Q: The target is an HPr domain-containing protein from Blautia.

Target sequence: MKKQTITISDLEKSCKHPFSELVGTACRFQSKILLSCGETQINAKSIMGVMAFNLSPGTSIDIIAEGPDEDMAVKAIEAFLLCR

Starting minibinder: SNASVKDAIEEFIILLNMMAKGYPGKKGPIFREIANAFKDGKGATISSLKEAKKKLKKIKNESDIDPEVRNAIQGLIRMVERIIALKEENS

In silico complex, binder last:
């Protein structure tokens, strides 16, 4: 299991379709990927989950990945959410 | 900017069509109806966006709605509110 805490950047300034692109990025990996904020936890591979999740700039969240490519998965989601 | 508004409307349409495809029963066509109002970039006025928001709120408040679907609709409402704010900023 790999866990990383980040503060979400302004995705609308760097990404045309933030929700769709986040799900697409997550789906490239075999690992299970969760986004967590407080008591809320969602599957990053689920468009309904991602749509329900607050992706506002300045939100502090946890990226949690578990599987054969968990390190790469966390790094990719982190890079996306930090507009890198 | 107008490009940012266009990108947000495109994603709104994409997500509405995904809801229509994935949501069985009579509520699916409502999501597609909302999406069709914005096809080809036409009809994206503050008035038409407020109408879309009103339709989404009506679906969200129905007593038999799946909680996961309700939460996703709330996300769509936030998206419409953001688009309206961007258009007002540009006006």
């Amino acid at each position: 299991m790999k866990k990383q805490t980040i503060t979400i950047s302004d995705l609308e300034k760097s990404c045309k379709h933030p929700f769709s692109e986040l799900v697409g990025t997550a789906c490239r990996f075999q690992s299970k990927i969760l986004l967590s904020c407080g008591e809320t936890q969602i599957n990053a591979k689920s468009i309904m989950g991602v749509m329900a999740f607050n992706l506002s700039p300045g939100t502090s969240i946890d990226i949690i990945a578990e599987g054969p490519d968990e390190d790469m998965a966390v790094k990719a989601i982190e890079a996306f959410l930090l507009c890198r | 900017s107008n490009a940012s508004v266009k990108d947000a409307i495109e994603e709104f349409i994409i997500l509405l069509n995904m809801m229509a495809k994935g949501y069985p029963g009579k509520k699916g066509p409502i999501f597609r109806e909302i999406a069709n109002a914005f096809k080809d970039g036409k009809g994206a006025t503050i008035s038409s966006l407020k109408e879309a928001k009103k339709k989404l709120k009506k679906i969200k408040n129905e007593s038999d709605i799946d909680p996961e679907v309700r939460n996703a609709i709330q996300g769509l409402i936030r998206m419409v509110e953001r688009i309206i704010a961007l258009k007002e900023e540009n006006s």

A: The structures and binding effects discussed here are computed, so they are plausible guesses rather than measurements.

Q: The first variant changes the binder's Glu10 to Gln and Arg78 to Leu. Glu10 hydrogen-bonds to the target's His17, and Arg78 to the backbone of its Ala52. What happens?

A: Predicted binding is greatly reduced, with no reliable docked structure. Losing either polar link could be responsible. The starting design remains the template.

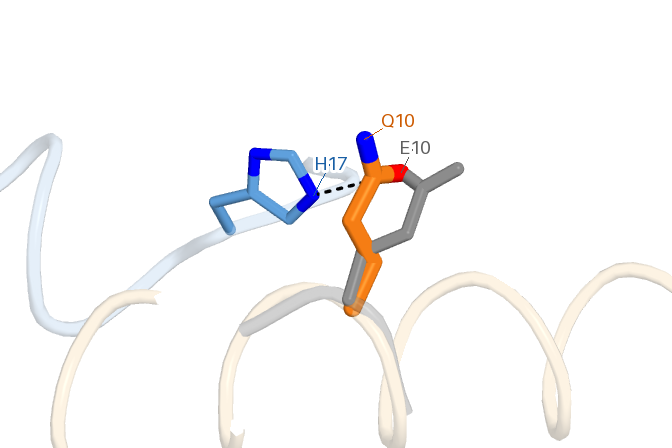
Glu10 to Gln near the target's His17, with the old side chain gray, the new one orange and target residues blue. Here and below, any dashes link polar atoms that lie close in one sampled model; some don't hold up in repeat predictions, and the text doesn't count them.

Q: What about Glu10 to Asp with Leu15 to Phe? Leu15, on helix 1, rests against the target's Phe19, Ile47 and Met51.

A: Again predicted binding falls steeply, and the complex is uncertain. Asp may be too short to reach the target's His17, or Phe too bulky for that hydrophobic patch.

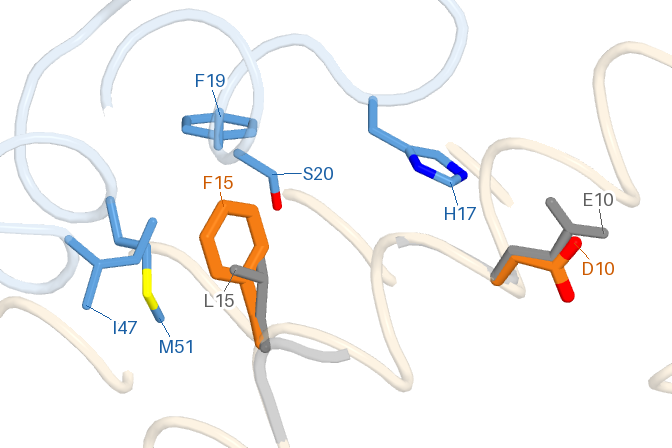
Leu15 to Phe and Glu10 to Asp, overlaid on the template's pose, with the target's His17, Phe19, Ile47 and Met51.

Q: And Lys27 to Gly with Pro29 to Asp, at loop positions with no lasting target contact?

A: Predicted binding is essentially unchanged. The new residues also stay off the target, and neither is kept.

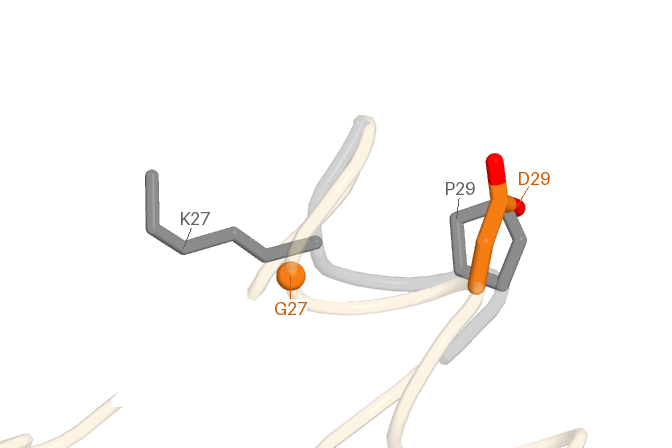
Lys27 to Gly and Pro29 to Asp, with no target residue close enough to show.

Q: Gly22, on helix 1, has no regular partner on the target. How does Gly22 to Glu fare?

A: Predicted binding is improved, and this becomes the template. Glu22 hydrogen-bonds to the target's Ser46 and to the backbone of Ile47 and Met48. These two begin a helix, where free backbone NH groups would suit a carboxylate. Other contacts shift too, with the binder's Ile14 reaching the target's His17 and its Met18 reaching Val23.

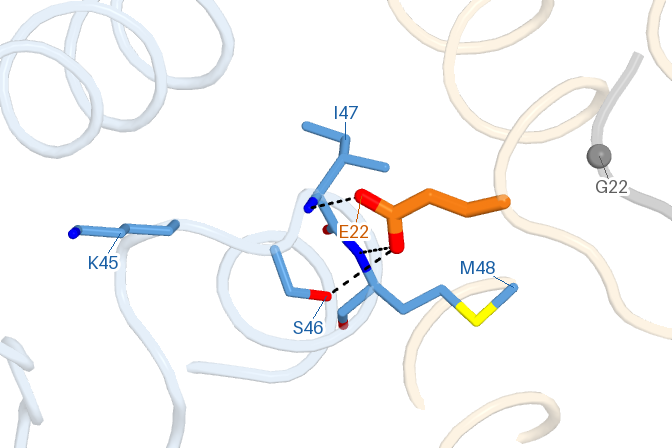
Gly22 to Glu beside the target's Ser46, Ile47 and Met48.

Q: Next, Glu10 to Gln is paired with Glu11 to Trp. Glu10 engages the target's His17, while Glu11 lies along His17, Pro18 and Phe19 and hydrogen-bonds to the backbone of Phe19 and Ser20.

A: There is a large reduction in predicted binding, and no dependable pose. Trp cannot accept hydrogen bonds as a carboxylate does, though Gln10 may share the blame.

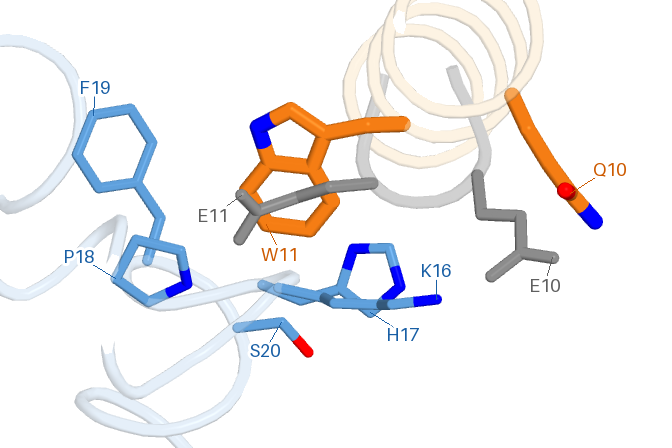
Glu11 to Trp and Glu10 to Gln beside target residues Lys16 through Ser20.

Q: What of Asp7 to Tyr and Ile14 to Tyr? These helix 1 residues touch the target's Lys16 and His17, respectively.

A: They leave predicted binding about level, so the template stands. Tyr7 still meets the target's Lys16, while Tyr14 only grazes its Ser20. Small gains and losses elsewhere may cancel.

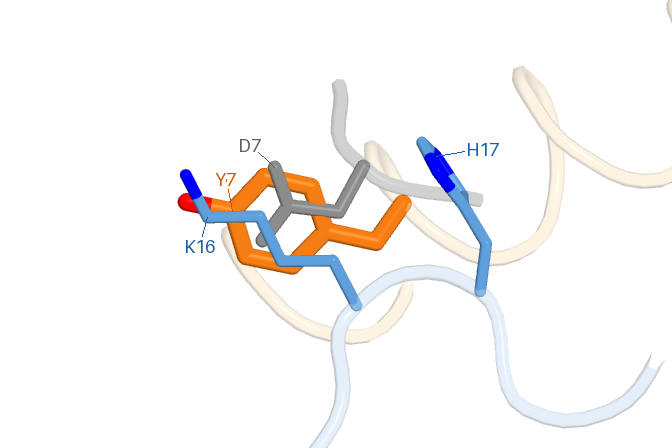
Asp7 to Tyr near the target's Lys16 and His17.

Q: Arg82, on helix 4, forms a salt bridge with the target's Glu12. What does Arg82 to His do?

A: It reduces predicted binding. His82 hydrogen-bonds to the target's Glu12, but the salt bridge is gone. A shorter, mostly neutral side chain is probably a poorer partner for that acid.

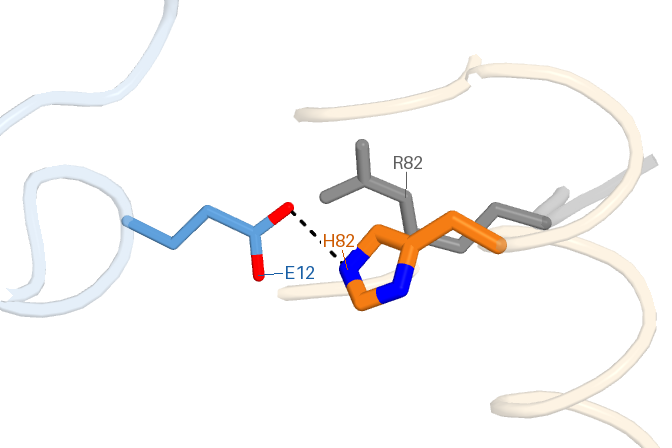
Arg82 to His beside the target's Glu12.

Q: And Asp40 to Ser, in a loop that does not engage the target?

A: Predicted binding holds steady. Ser40 finds no partner either and is not retained.

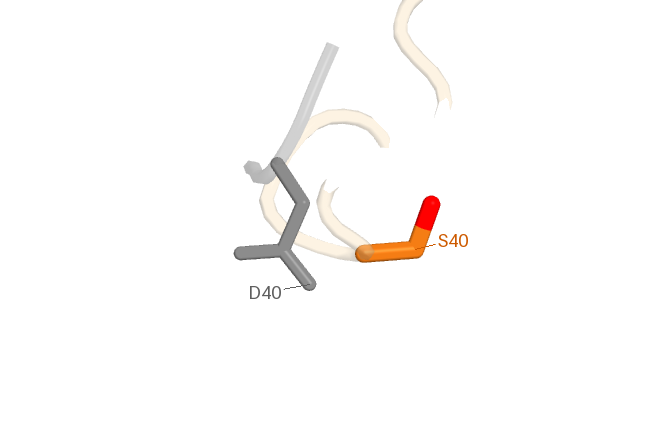
Asp40 to Ser, with no target residue within drawing range.

Q: Met19 on helix 1 and Ala72 on helix 4 both lean on the target's Met48. What follows from Met19 to His and Ala72 to Val?

A: Predicted binding is sharply reduced, and the binder has no convincing placement. Polar His may suit the greasy methionine poorly, or branched Val may crowd it.

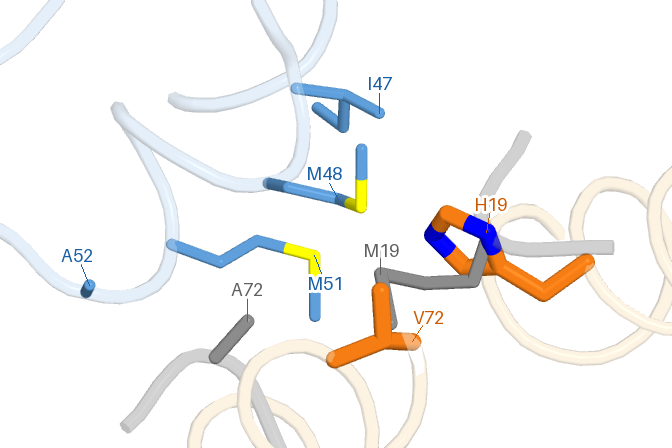
Ala72 to Val and Met19 to His near the target's Ile47, Met48, Met51 and Ala52.

Q: Tyr23 is a loop residue without consistent target contact. How about Tyr23 to Phe?

A: Predicted binding is reduced. Phe23 just brushes the target's Met48, and the binder's Glu22 loses its hydrogen bond to the target's Ser46. Removing the hydroxyl may unsettle the loop, but the contacts give no clear cause.

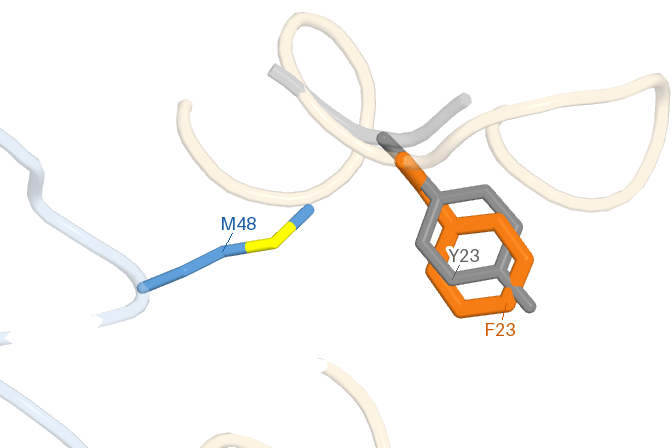
Tyr23 to Phe near the target's Met48.

Q: Now take Glu22 to Gln with Arg82 to Lys. Glu22 bonds to the target's Ser46 and the adjoining backbone, and Arg82 pairs with its Glu12.

A: The pair reduces predicted binding. Lys82 preserves the salt bridge, whereas Gln22 loses the hydrogen bonds and only skims the target. The missing charge at position 22 is the likelier cause, though it is not isolated.

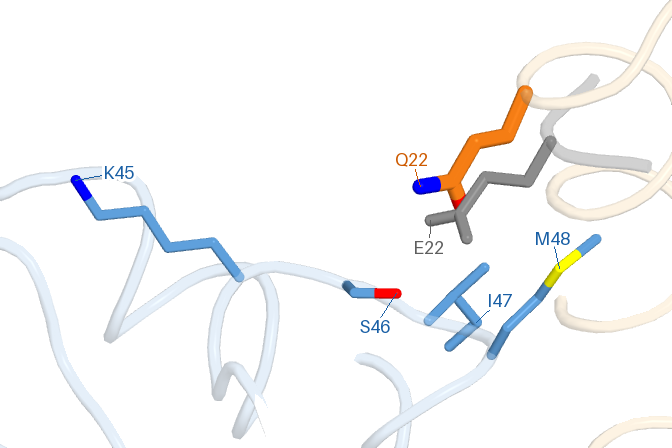
Glu22 to Gln beside the target's Ser46, Ile47 and Met48.

Q: What about Leu15 to Glu and Met18 to Phe? Leu15 covers the target's Phe19, Ser20, Ile47 and Met51, and Met18 its Val23 and Ile47.

A: Predicted binding is greatly reduced, leaving no trustworthy complex. Burying a charge in a hydrophobic patch is probably costly, and the rigid Phe may also fit badly.

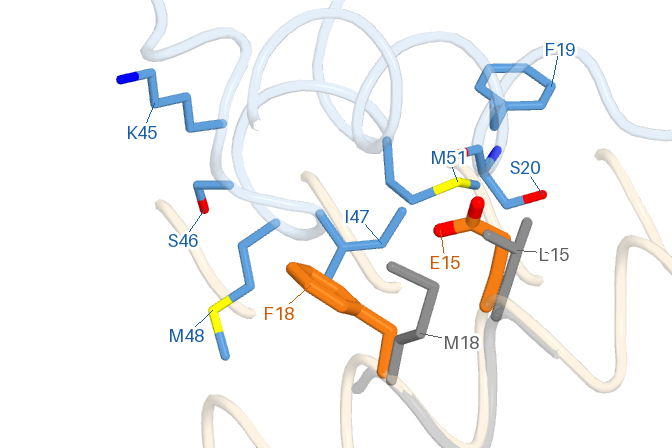
Leu15 to Glu and Met18 to Phe, overlaid on the template's pose, near the target's Phe19, Ile47 and Met51.

Q: And Glu11 to Arg alone, replacing the residue that bonds to the backbone of the target's Phe19 and Ser20?

A: This brings a large reduction in predicted binding. Arg11 makes a salt bridge with the target's Glu12 and bonds to its Lys16 backbone, but the original backbone bonds vanish, as does the grip of the binder's Glu10 on the target's His17. The site apparently needs a hydrogen-bond acceptor, and a new salt bridge does not compensate.

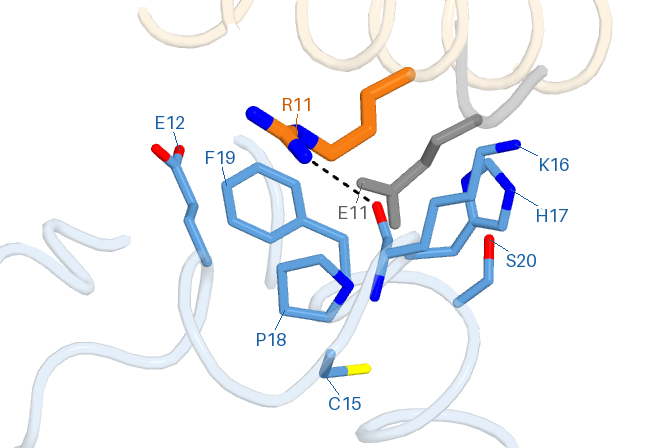
Glu11 to Arg among the target's Glu12, Lys16, His17, Phe19 and Ser20.

Q: Ala3, near the binder's N-terminus, has no stable contact, and Asn71 on helix 4 lightly touches the target's Met51 and Ala52. What do Ala3 to Met and Asn71 to Arg give?

A: They improve predicted binding, and both enter the template. Met3 lies against the target's Glu12 and Pro18, and Arg71 against its Ala52. The longer side chains probably extend the interface at its edges, but their shares cannot be separated.

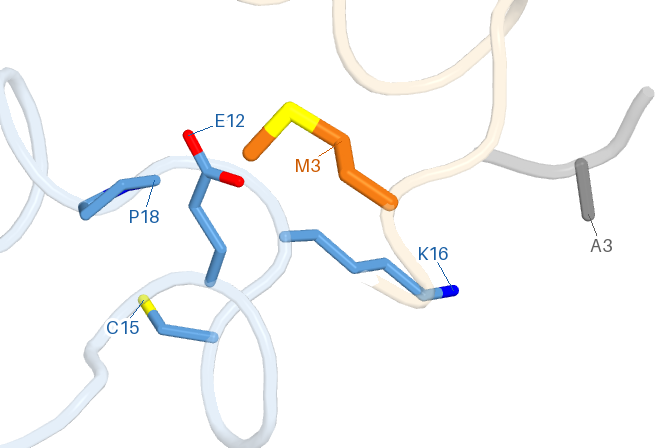
Ala3 to Met near the target's Glu12 and Pro18, with the previous binder overlaid on the new pose.

Q: How about Val5 to Ile, a helix 1 position with no persistent target contact?

A: Predicted binding is effectively unchanged. Ile5 also stays clear of the target and is not adopted.

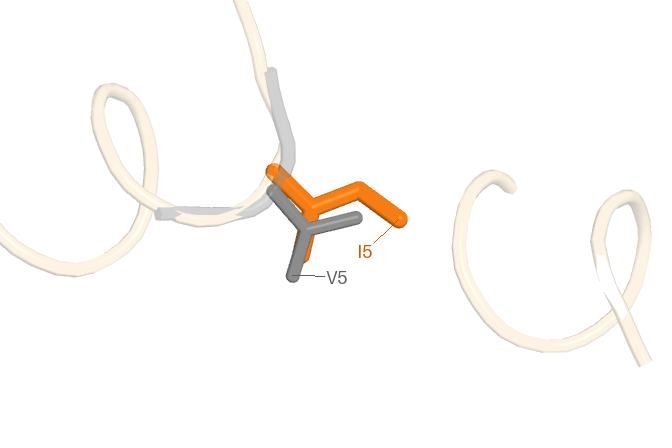
Val5 to Ile, with no target residue near enough to appear.

Q: In this template Tyr23 rests on the target's Met48, and Arg82 still pairs with its Glu12. What about Tyr23 to Trp with Arg82 to Asn?

A: Predicted binding stays about the same, as does the template. Trp23 keeps the contact with the target's Met48, while Asn82 lets go of the target. Either Trp offsets that loss, or the salt bridge matters less here than the His82 result suggests.

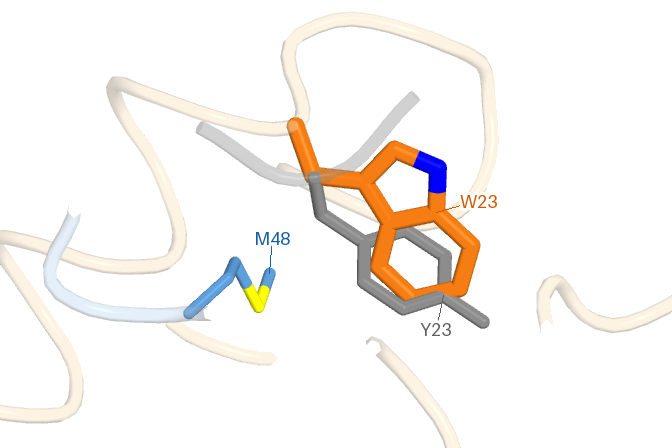
Tyr23 to Trp beside the target's Met48.

Q: And Ile30 to Thr with Gly75 to Met? Ile30 is in a loop off the interface, and Gly75 on helix 4 scarcely reaches the target's Met51.

A: Predicted binding is improved, and both are carried forward. Met75 settles against the target's Phe19 and Met51, plausibly filling space that glycine leaves empty, and Met also favors a helix more. Thr30 makes no lasting contact, but an indirect role is possible, since the binder's neighboring Phe31 now meets the target's Met48.

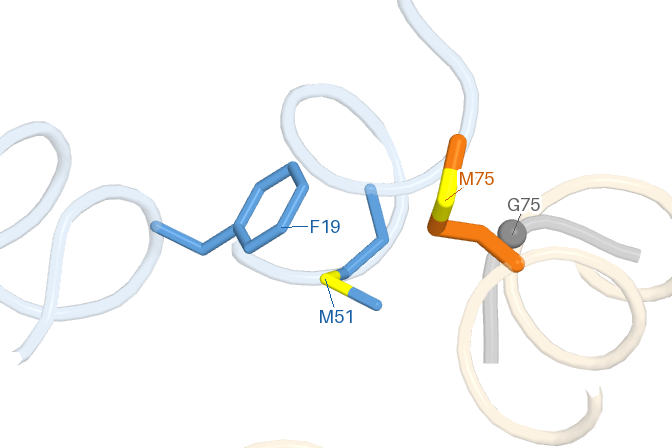
Gly75 to Met beside the target's Phe19 and Met51.

Q: Which design is best overall?

A: That last variant, whose predicted binding is greatly improved over the start. It carries Met3, Glu22, Thr30, Arg71 and Met75.

Its sequence: SNMSVKDAIEEFIILLNMMAKEYPGKKGPTFREIANAFKDGKGATISSLKEAKKKLKKIKNESDIDPEVRRAIQMLIRMVERIIALKEENS

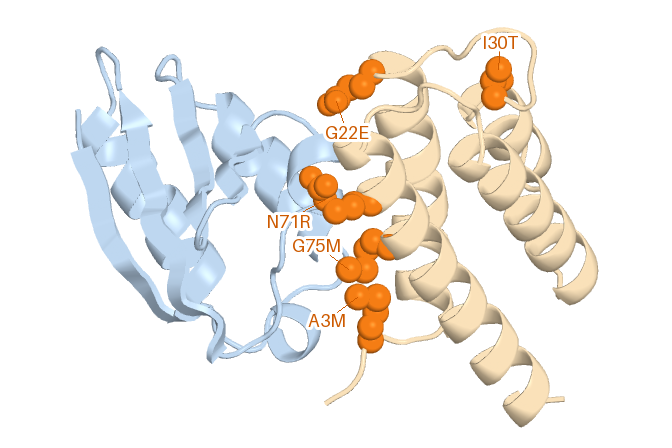
The final complex, with the target pale blue, the binder pale orange and side chains that differ from the start as orange spheres.

Q: What does this target want from a binder?

A: The predictions favor a hydrophobic center flanked by acidic anchors. The binder's Leu15, Met18, Met19, Ala72, Met75, Leu76 and Met79 cover the target's Phe19, Ile47, Met48 and Met51. On one side, the binder's Glu11 bonds to the backbone of the target's Phe19 and Ser20, and its Glu10 to His17. On the other, its Glu22 engages the target's Ser46 and the helix start just beyond.

At the rim, the predictions favor Tyr at binder position 23, with Trp possibly tolerated, and Arg at 82, although that salt bridge may be dispensable. They disfavor reversing the charge at 11, Phe at 23 and His at 82. Paired substitutions also argue, less conclusively, against replacing Glu10 or Glu22, putting polar residues at 15 or 19, or adding bulk at 15, 18 or 72. The predicted gains come from variants that give small, barely engaged positions longer side chains able to reach the target.